Mutations in a nanobody designed against Bartonella 6-phosphofructokinase 2

Target, Bartonella 6-phosphofructokinase 2 (possibly one domain of it): MEKVLTVTFNPTVDAASEAEVVRPTHKIRTFDESFHPGGGGINVARVVHRLGGDVKALYASGGIMGNVLNHLLEDRGIQCIKIAISGNTRVNNVIHERASGMEYRFIAEGPIMKETEWKAVIDATKNSNGTGLL

Starting nanobody, numbered sequentially rather than by an antibody scheme: EVQLVESGGGLVQAGGSLRLSCAASGSISSILVMGWYRQAPGKQRVVVASINDDGVEMYSNSVKGRFTISRDNAKNTVYLQMNSLKPEDTAVYYCWLEDSLYEQYWGQGTQVTVSS

Co-folded model of the target and the binder:
């Protein structure tokens, strides 16, 4: 079995919900809210894990939303290597409009990482050595 | 309902090349990531390559440098260019994707056979 390590520098908590109609300047009621761990490498880790593969997700996160992200991955049984950063992990929002079948995606830029934090991610990647890296 | 249509598999001798394609059709939300996995007889499934909506590519170590993934946004199609094929690349290759609703879809697979 091939071991996979995924690396995500700027992960996200993705909040997804639905609305019947999205109208500017109005209060928009949403339903069927769900939360997902996201980011390029984390997306791959979820798929590898579901396929029964041996995967670890390495990511940089911080703050209260960083703790939420870790919980979301742990609930899915995904092995994690968390690199703490001083900034807060971003939240992205996706609203699916039922009436039109269209979506609205609100993508946050995320925290600025210090050089020491970037280096910590790189060092952790070198020490972990998976067979597939992002 | 999403349909994934794979093509491009076949029999090829070692050192040869194949190009797989996978087109996604139907009522589909935005695609977060597309990719390929493979399964050889009696083996577990392994991810081969993926590409996300920003164009970031991932490869397993066994194919890095030999395989190239790409996508055509206009056609909702992902490609896998397989060069320098080896007998150990013999497997059924499956396309997969995850949409913005976090639903995952798989194709029916296409056989790739590499003779020595």
């Amino acid at each position: 079995m091939e071991k996979v390590l995924t690396v995500t520098f700027n992960p996200t908590v993705d909040a997804a919900s639905e609305a019947e109609v999205v109208r500017p300047t109005h209060k928009i009621r949403t339903f069927d809210e769900s939360f997902h761990p996201g980011g390029g490498g984390i997306n791959v880790a979820r798929v590898v894990h579901r396929l029964g593969g041996d995967v670890k997700a390495l990511y940089a996160s911080g703050g209260i939303m960083g703790n939420v992200l870790n919980h979301l991955l742990e609930d899915r049984g995904i092995q994690c290597i968390k690199i703490a950063i001083s900034g807060n992990t971003r939240v992205n929002n996706v609203i699916h409009e039922r009436a039109s079948g269209m979506e609205y995606r609100f993508i946050a830029e995320g925290p600025i990482m210090k050089e020491t934090e970037w280096k910590a991610v790189i060092d952790a990647t070198k020490n972990s050595n998976g067979t597939g890296l992002l | 309902e999403v349909q994934l249509v794979e093509s491009g598999g076949g029999l090829v001798q070692a050192g040869g090349s194949l190009r797989l394609s996978c087109a996604a059709s139907g009522s589909i939300s935005s695609i977060l990531v597309m990719g390929w996995y493979r399964q050889a007889p009696g083996k577990q499934r392994v991810v081969v390559a993926s590409i996300n909506d920003d164009g970031v590519e991932m490869y397993s170590n066994s194919v890095k440098g030999r395989f190239t993934i790409s996508r055509d946004n206009a056609k909702n199609t992902v490609y896998l260019q397989m060069n320098s094929l080896k007998p150990e690349d013999t497997a059924v290759y499956y396309c997969w994707l995850e949409d913005s609703l976090y639903e995952q879809y798989w194709g029916q697979g296409t056989q790739v056979t590499v003779s020595s």

The site on the target includes a helical stretch with hydrophobic Val44, Val47, Val48 and Leu51 and basic Arg46 and Arg50. Nearby strands present Asp14, His96, Glu103 and Arg105, and the ends of the chain contribute loops. The binder meets this surface with its three CDR loops and its framework.

All structures, and all gains or losses in binding, are computed rather than measured. Each trial is compared with the parent sequence, the best design up to that point.

Trial 1. The M58R variant shows greatly reduced predicted binding. In the parent, Met58 of CDR2 rests against the target's hydrophobic Val44 and Leu134. With arginine, no reliable complex emerges, so there are no new contacts to explain the loss.

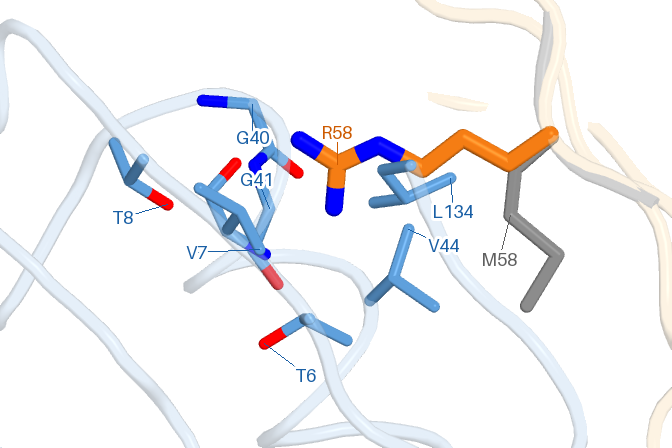
M58R overlaid on the parent's pose near target Val44 and Leu134, with the old side chain gray, the new one orange and target residues blue. Only one of the repeated predictions is pictured each time, with dashes for its possible hydrogen bonds; only those that persist from model to model count as bonds in the text.

Trial 2. For binding to the target, N52R is predicted to be highly detrimental. Asn52 of CDR2 only grazes the target's Gly40, and the variant cannot be placed with confidence. A long, charged side chain may be hard to accommodate so near the target's backbone.

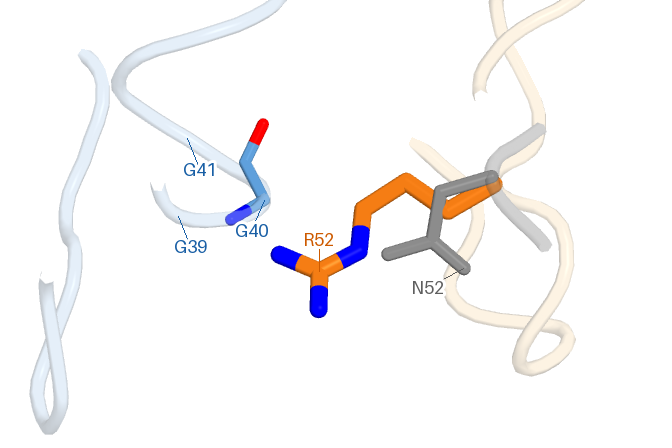
N52R overlaid on the parent's pose, with target Gly39, Gly40 and Gly41.

Trial 3. Our calculations indicate that D53K disfavors complex formation. Asp53 of CDR2 forms a salt bridge with the target's Arg105, whereas lysine finds no stable partner. The binder shifts, and its Trp106 leaves target Arg50. Turning an attractive charge pair into a repulsive one is the likely cause.

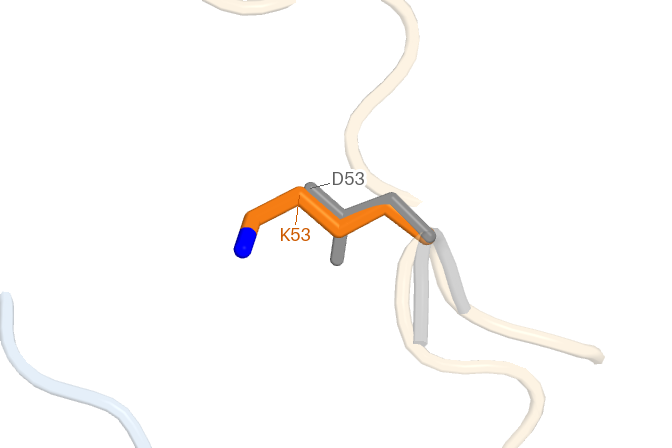
D53K, with the old binder overlaid on the new pose and no target residue near enough to draw.

Trial 4. Here S100K is examined, and it diminishes predicted binding. Ser100 of CDR3 hydrogen-bonds to the target's Glu103. Lysine forms a salt bridge with that residue and lies against target Val94, while binder Asn61 gains contact with target Gly132. These apparent gains do not explain the result, though confining a long, charged side chain may cost more than the bridge returns.

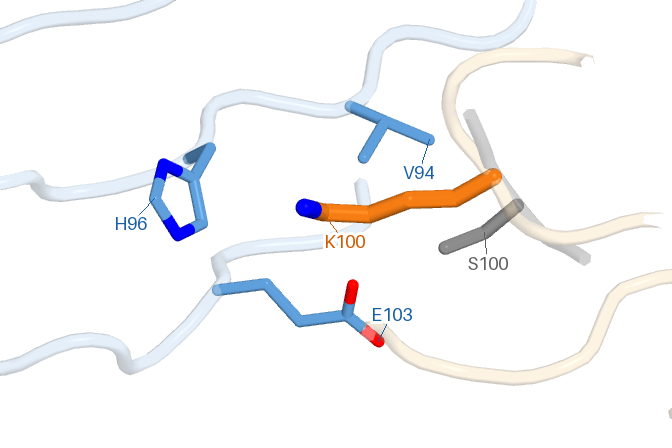
S100K with target Val94, His96 and Glu103.

Trial 5. Carrying W96P, the binder probably binds about as well as the parent sequence. Trp96 of CDR3 touches the target's Val47, and proline touches both that residue and Leu51. Binder Tyr37 and Val47 pick up hydrophobic contacts, while Asn61 and Trp106 each lose a contact. The changes may cancel, and tryptophan stays.

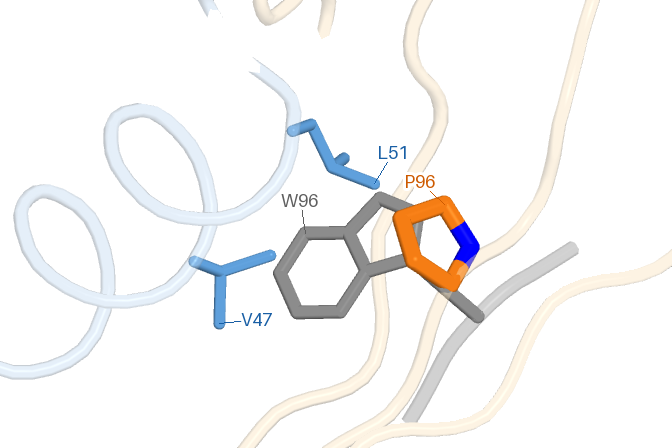
W96P with target Val47 and Leu51.

Trial 6. The D53E/Y59W variant shows essentially unchanged predicted binding. In CDR2, glutamate preserves the salt bridge from Asp53 to the target's Arg105. Tyr59 skims target Gly132 and Leu133, and tryptophan skims only Gly132. The charge pair survives and the larger ring adds little, which fits a neutral result. Neither mutation is kept.

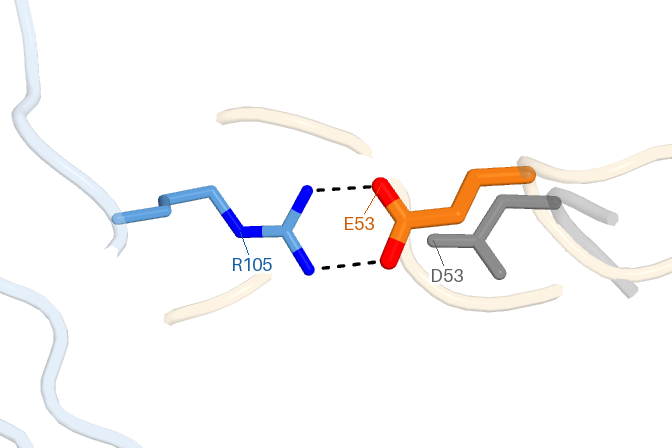
D53E with target Arg105.

Trial 7. For binding to the target, Y102R is predicted to be beneficial. Tyr102 of CDR3 hydrogen-bonds to the target's Asp14 and lies against His36 and Arg46. Arginine makes a salt bridge with Asp14, keeps the His36 contact, and hydrogen-bonds to target Asn43 and the Pro37 backbone. Binder Trp106 also reaches target Val47. Arginine can donate several hydrogen bonds at once, and this network apparently outweighs the like charge of nearby target Arg46. Y102R joins the parent sequence.

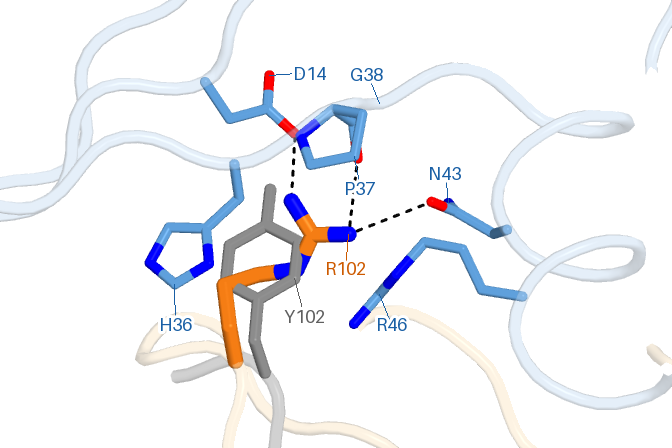
Y102R with target Asp14, His36, Pro37, Asn43 and Arg46.

Trial 8. Our calculations indicate that M58R strongly disfavors complex formation in this new parent. Binder Met58 here covers the target's Gly40 and Gly41 as well as Val44 and Leu134. The arginine variant again has no dependable pose, leaving the cause uncertain.

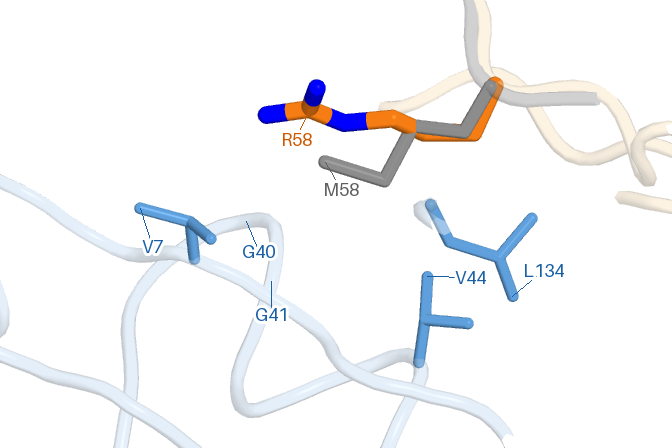
M58R overlaid on the parent's pose, with target Gly40, Gly41, Val44 and Leu134.

Trial 9. Here Q104M is examined, and predicted binding is largely unaffected. Gln104 of CDR3 hydrogen-bonds to the target's Arg50, whereas methionine nestles against target Val47 and Arg50. Nonpolar packing seems to be a fair exchange for the hydrogen bond. The parent keeps glutamine.

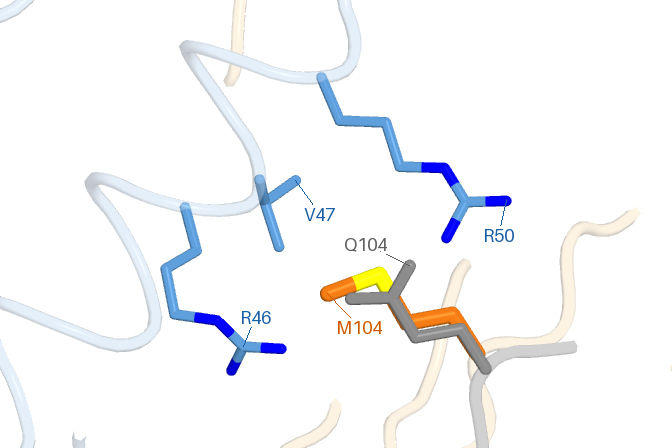
Q104M with target Arg46, Val47 and Arg50.

Trial 10. Carrying D53E/Y59T, the binder is probably weaker than the parent sequence. Glu53 maintains the salt bridge to the target's Arg105, but threonine loses the light contacts of Tyr59 with target Leu133 and Leu134. Binder Asn61 gains a backbone hydrogen bond to target Glu2, while Met58 and Trp106 lose some packing. Trial 6 casts suspicion on the lost aromatic ring, but neither mutation is tested alone.

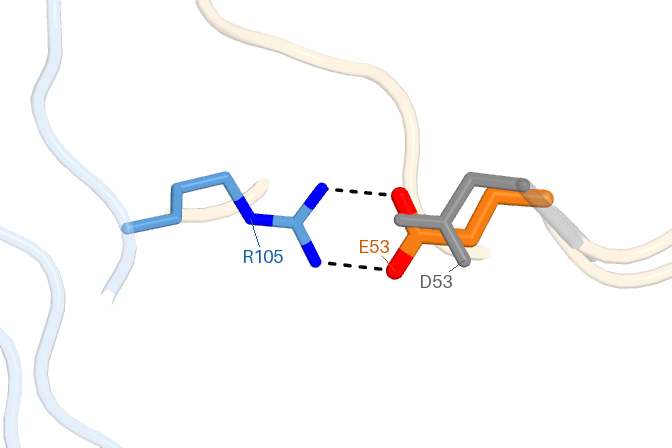
D53E with target Arg105.

Trial 11. The S100K variant shows sharply reduced predicted binding in the current parent. Binder Ser100 hydrogen-bonds to the target's Glu103, and with lysine the complex is no longer modelled convincingly. As in trial 4, an opposite charge is not enough to suit this position.

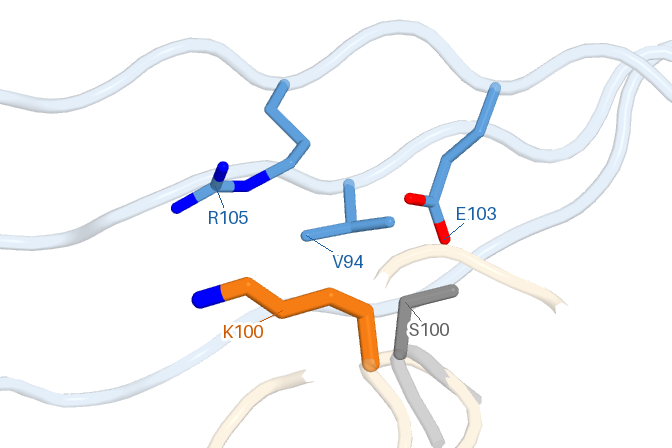
S100K with target Val94, Glu103 and Arg105.

Trial 12. For binding to the target, S30T is predicted to be highly detrimental. Ser30 of CDR1 hydrogen-bonds to the target's Glu103 through both backbone and side chain. Threonine keeps both bonds and adds packing against target Glu103 and Arg105, but binder Arg102 loses its bond to the target's Pro37 backbone. The extra methyl group may nudge the binder, although the contacts hardly explain so large a drop.

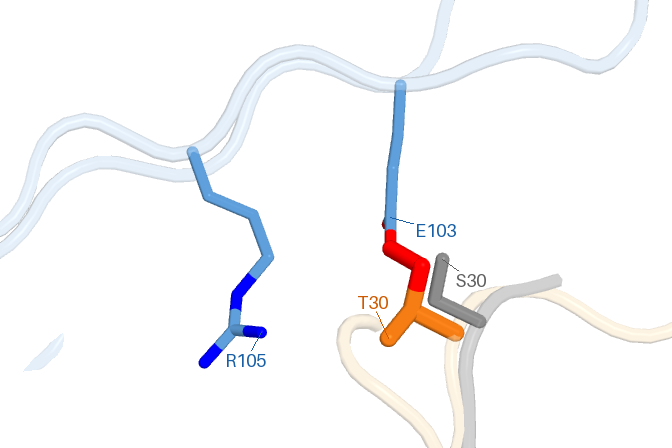
S30T with target Glu103 and Arg105.

Trial 13. Our calculations indicate that Q104I disfavors complex formation. The hydrogen bond from binder Gln104 to the target's Arg50 disappears, and isoleucine only brushes target Val47 and Arg50. Shorter and branched, it seems unable to supply the compensating packing that methionine does.

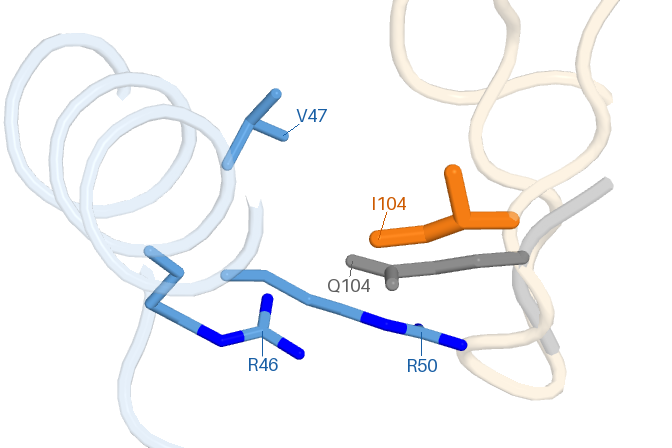
Q104I with target Arg46, Val47 and Arg50.

Trial 14. Here L32I is examined, and it enhances predicted binding. Leu32 of CDR1 is in marginal contact with the target's Arg105, and isoleucine adds only an equally faint touch on Asn43. Binder Met58 loses contact with target Gly40. The contacts do not account for the gain, which might come from the shape of the loop. L32I is carried forward.

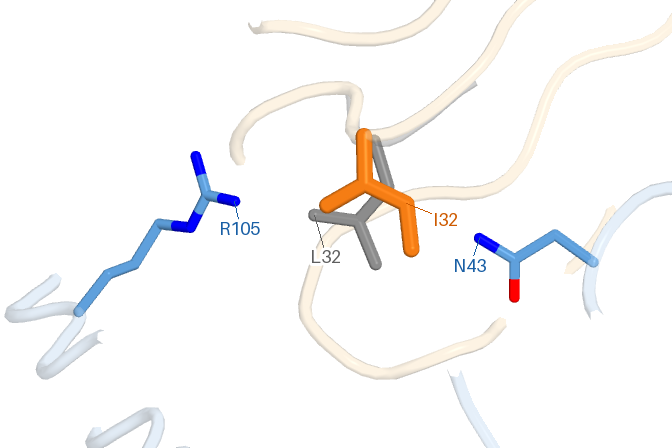
L32I with target Asn43 and Arg105.

Trial 15. Carrying S100Y, the binder is probably much weaker than the parent sequence. Binder Ser100 touches the target's Val94 and hydrogen-bonds to Glu103. Tyrosine keeps the Val94 contact but bonds to and leans on target His96 instead. Three other contacts vanish: binder Leu101 with target His96, Arg102 with target Asn43, and Arg45 with target Leu51. Together with the lysine trials, this suggests that position 100 needs a small side chain.

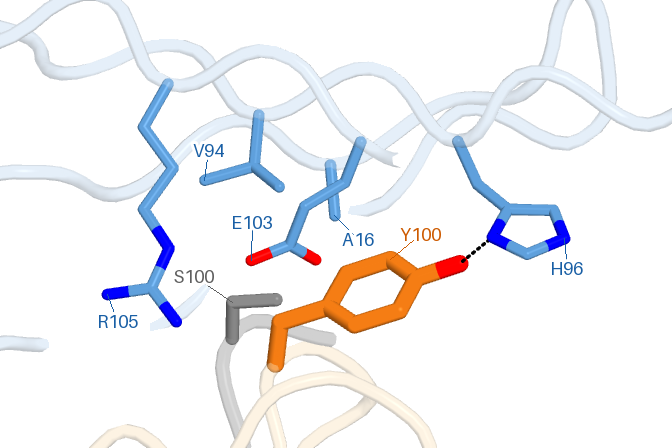
S100Y with target Val94, His96 and Glu103.

Trial 16. The M58Y/E98K variant shows greatly reduced predicted binding. In the parent, Met58 sits against the target's Gly41, Val44 and Leu134, and Glu98 of CDR3 forms a salt bridge with target Arg46. The variant yields no trustworthy pose. Lysine could repel that arginine, or the rigid tyrosine could fit poorly, and this trial cannot separate the two.

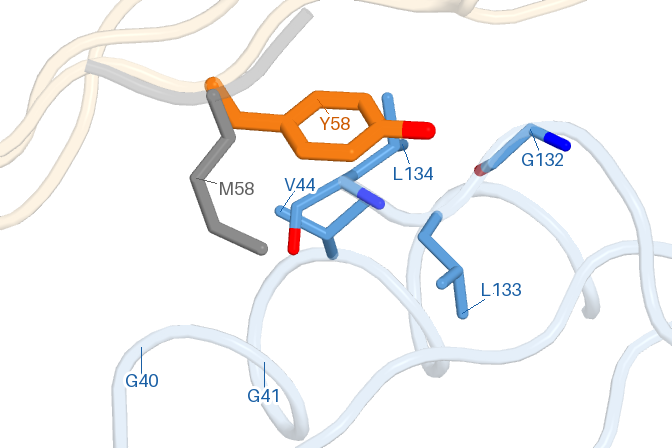
M58Y overlaid on the parent's pose, with target Gly41, Val44 and Leu134.

Trial 17. For binding to the target, M58R/Q104M is predicted to be beneficial. Binder Arg58 gives up methionine's contacts with target Gly41 and Val44, lies against Gly40 and Leu134, and hydrogen-bonds to the backbones of Val7 and Leu134. Binder Met104 trades the hydrogen bond to target Arg50 for packing on Arg46 and Val47. Backbone oxygens plausibly satisfy the charge of Arg58. Yet M58R alone is strongly unfavorable and Q104M alone neutral in earlier parents lacking L32I, so the gain seems to depend on context and cannot be assigned to either. Both are kept.

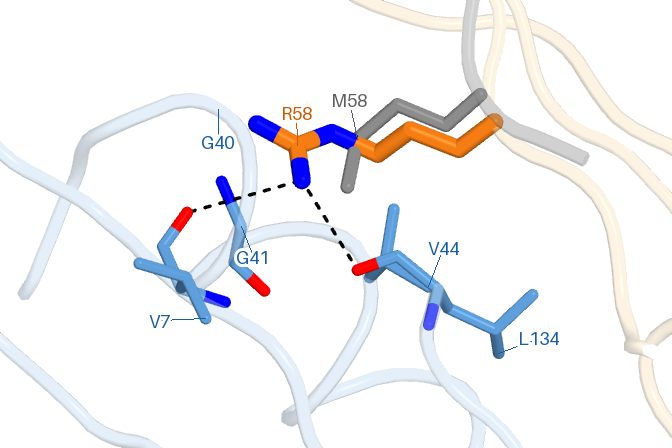
M58R with target Val7, Gly40, Gly41, Val44 and Leu134.

The best design carries L32I/M58R/Y102R/Q104M. It has a confidently modelled interface and is predicted to bind far better than the starting nanobody.

Final sequence: EVQLVESGGGLVQAGGSLRLSCAASGSISSIIVMGWYRQAPGKQRVVVASINDDGVERYSNSVKGRFTISRDNAKNTVYLQMNSLKPEDTAVYYCWLEDSLREMYWGQGTQVTVSS

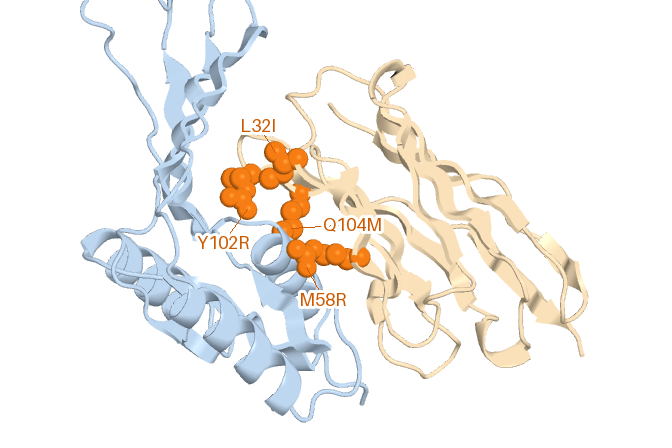
The final complex, with the target pale blue, the binder pale orange and the mutated side chains as orange spheres.

For this target, the predictions favor matched charges: arginine at binder position 102 facing target Asp14, an acid at 53 facing Arg105, and probably an acid at 98 facing Arg46. They favor serine at both 30 and 100, hydrogen-bonded to target Glu103, and isoleucine over leucine at 32.

Binder Tyr37, Val47, Trp96 and Trp106 cover the target's hydrophobic helix face, although proline is tolerated at 96. Position 104 suits a long, unbranched side chain such as glutamine or methionine. Position 58 takes methionine, with arginine favored only in the design that also has Ile32 and Met104.

The predictions argue against arginine at 52, lysine at 53, isoleucine at 104, and enlarging either serine, even when the larger residue makes more contacts.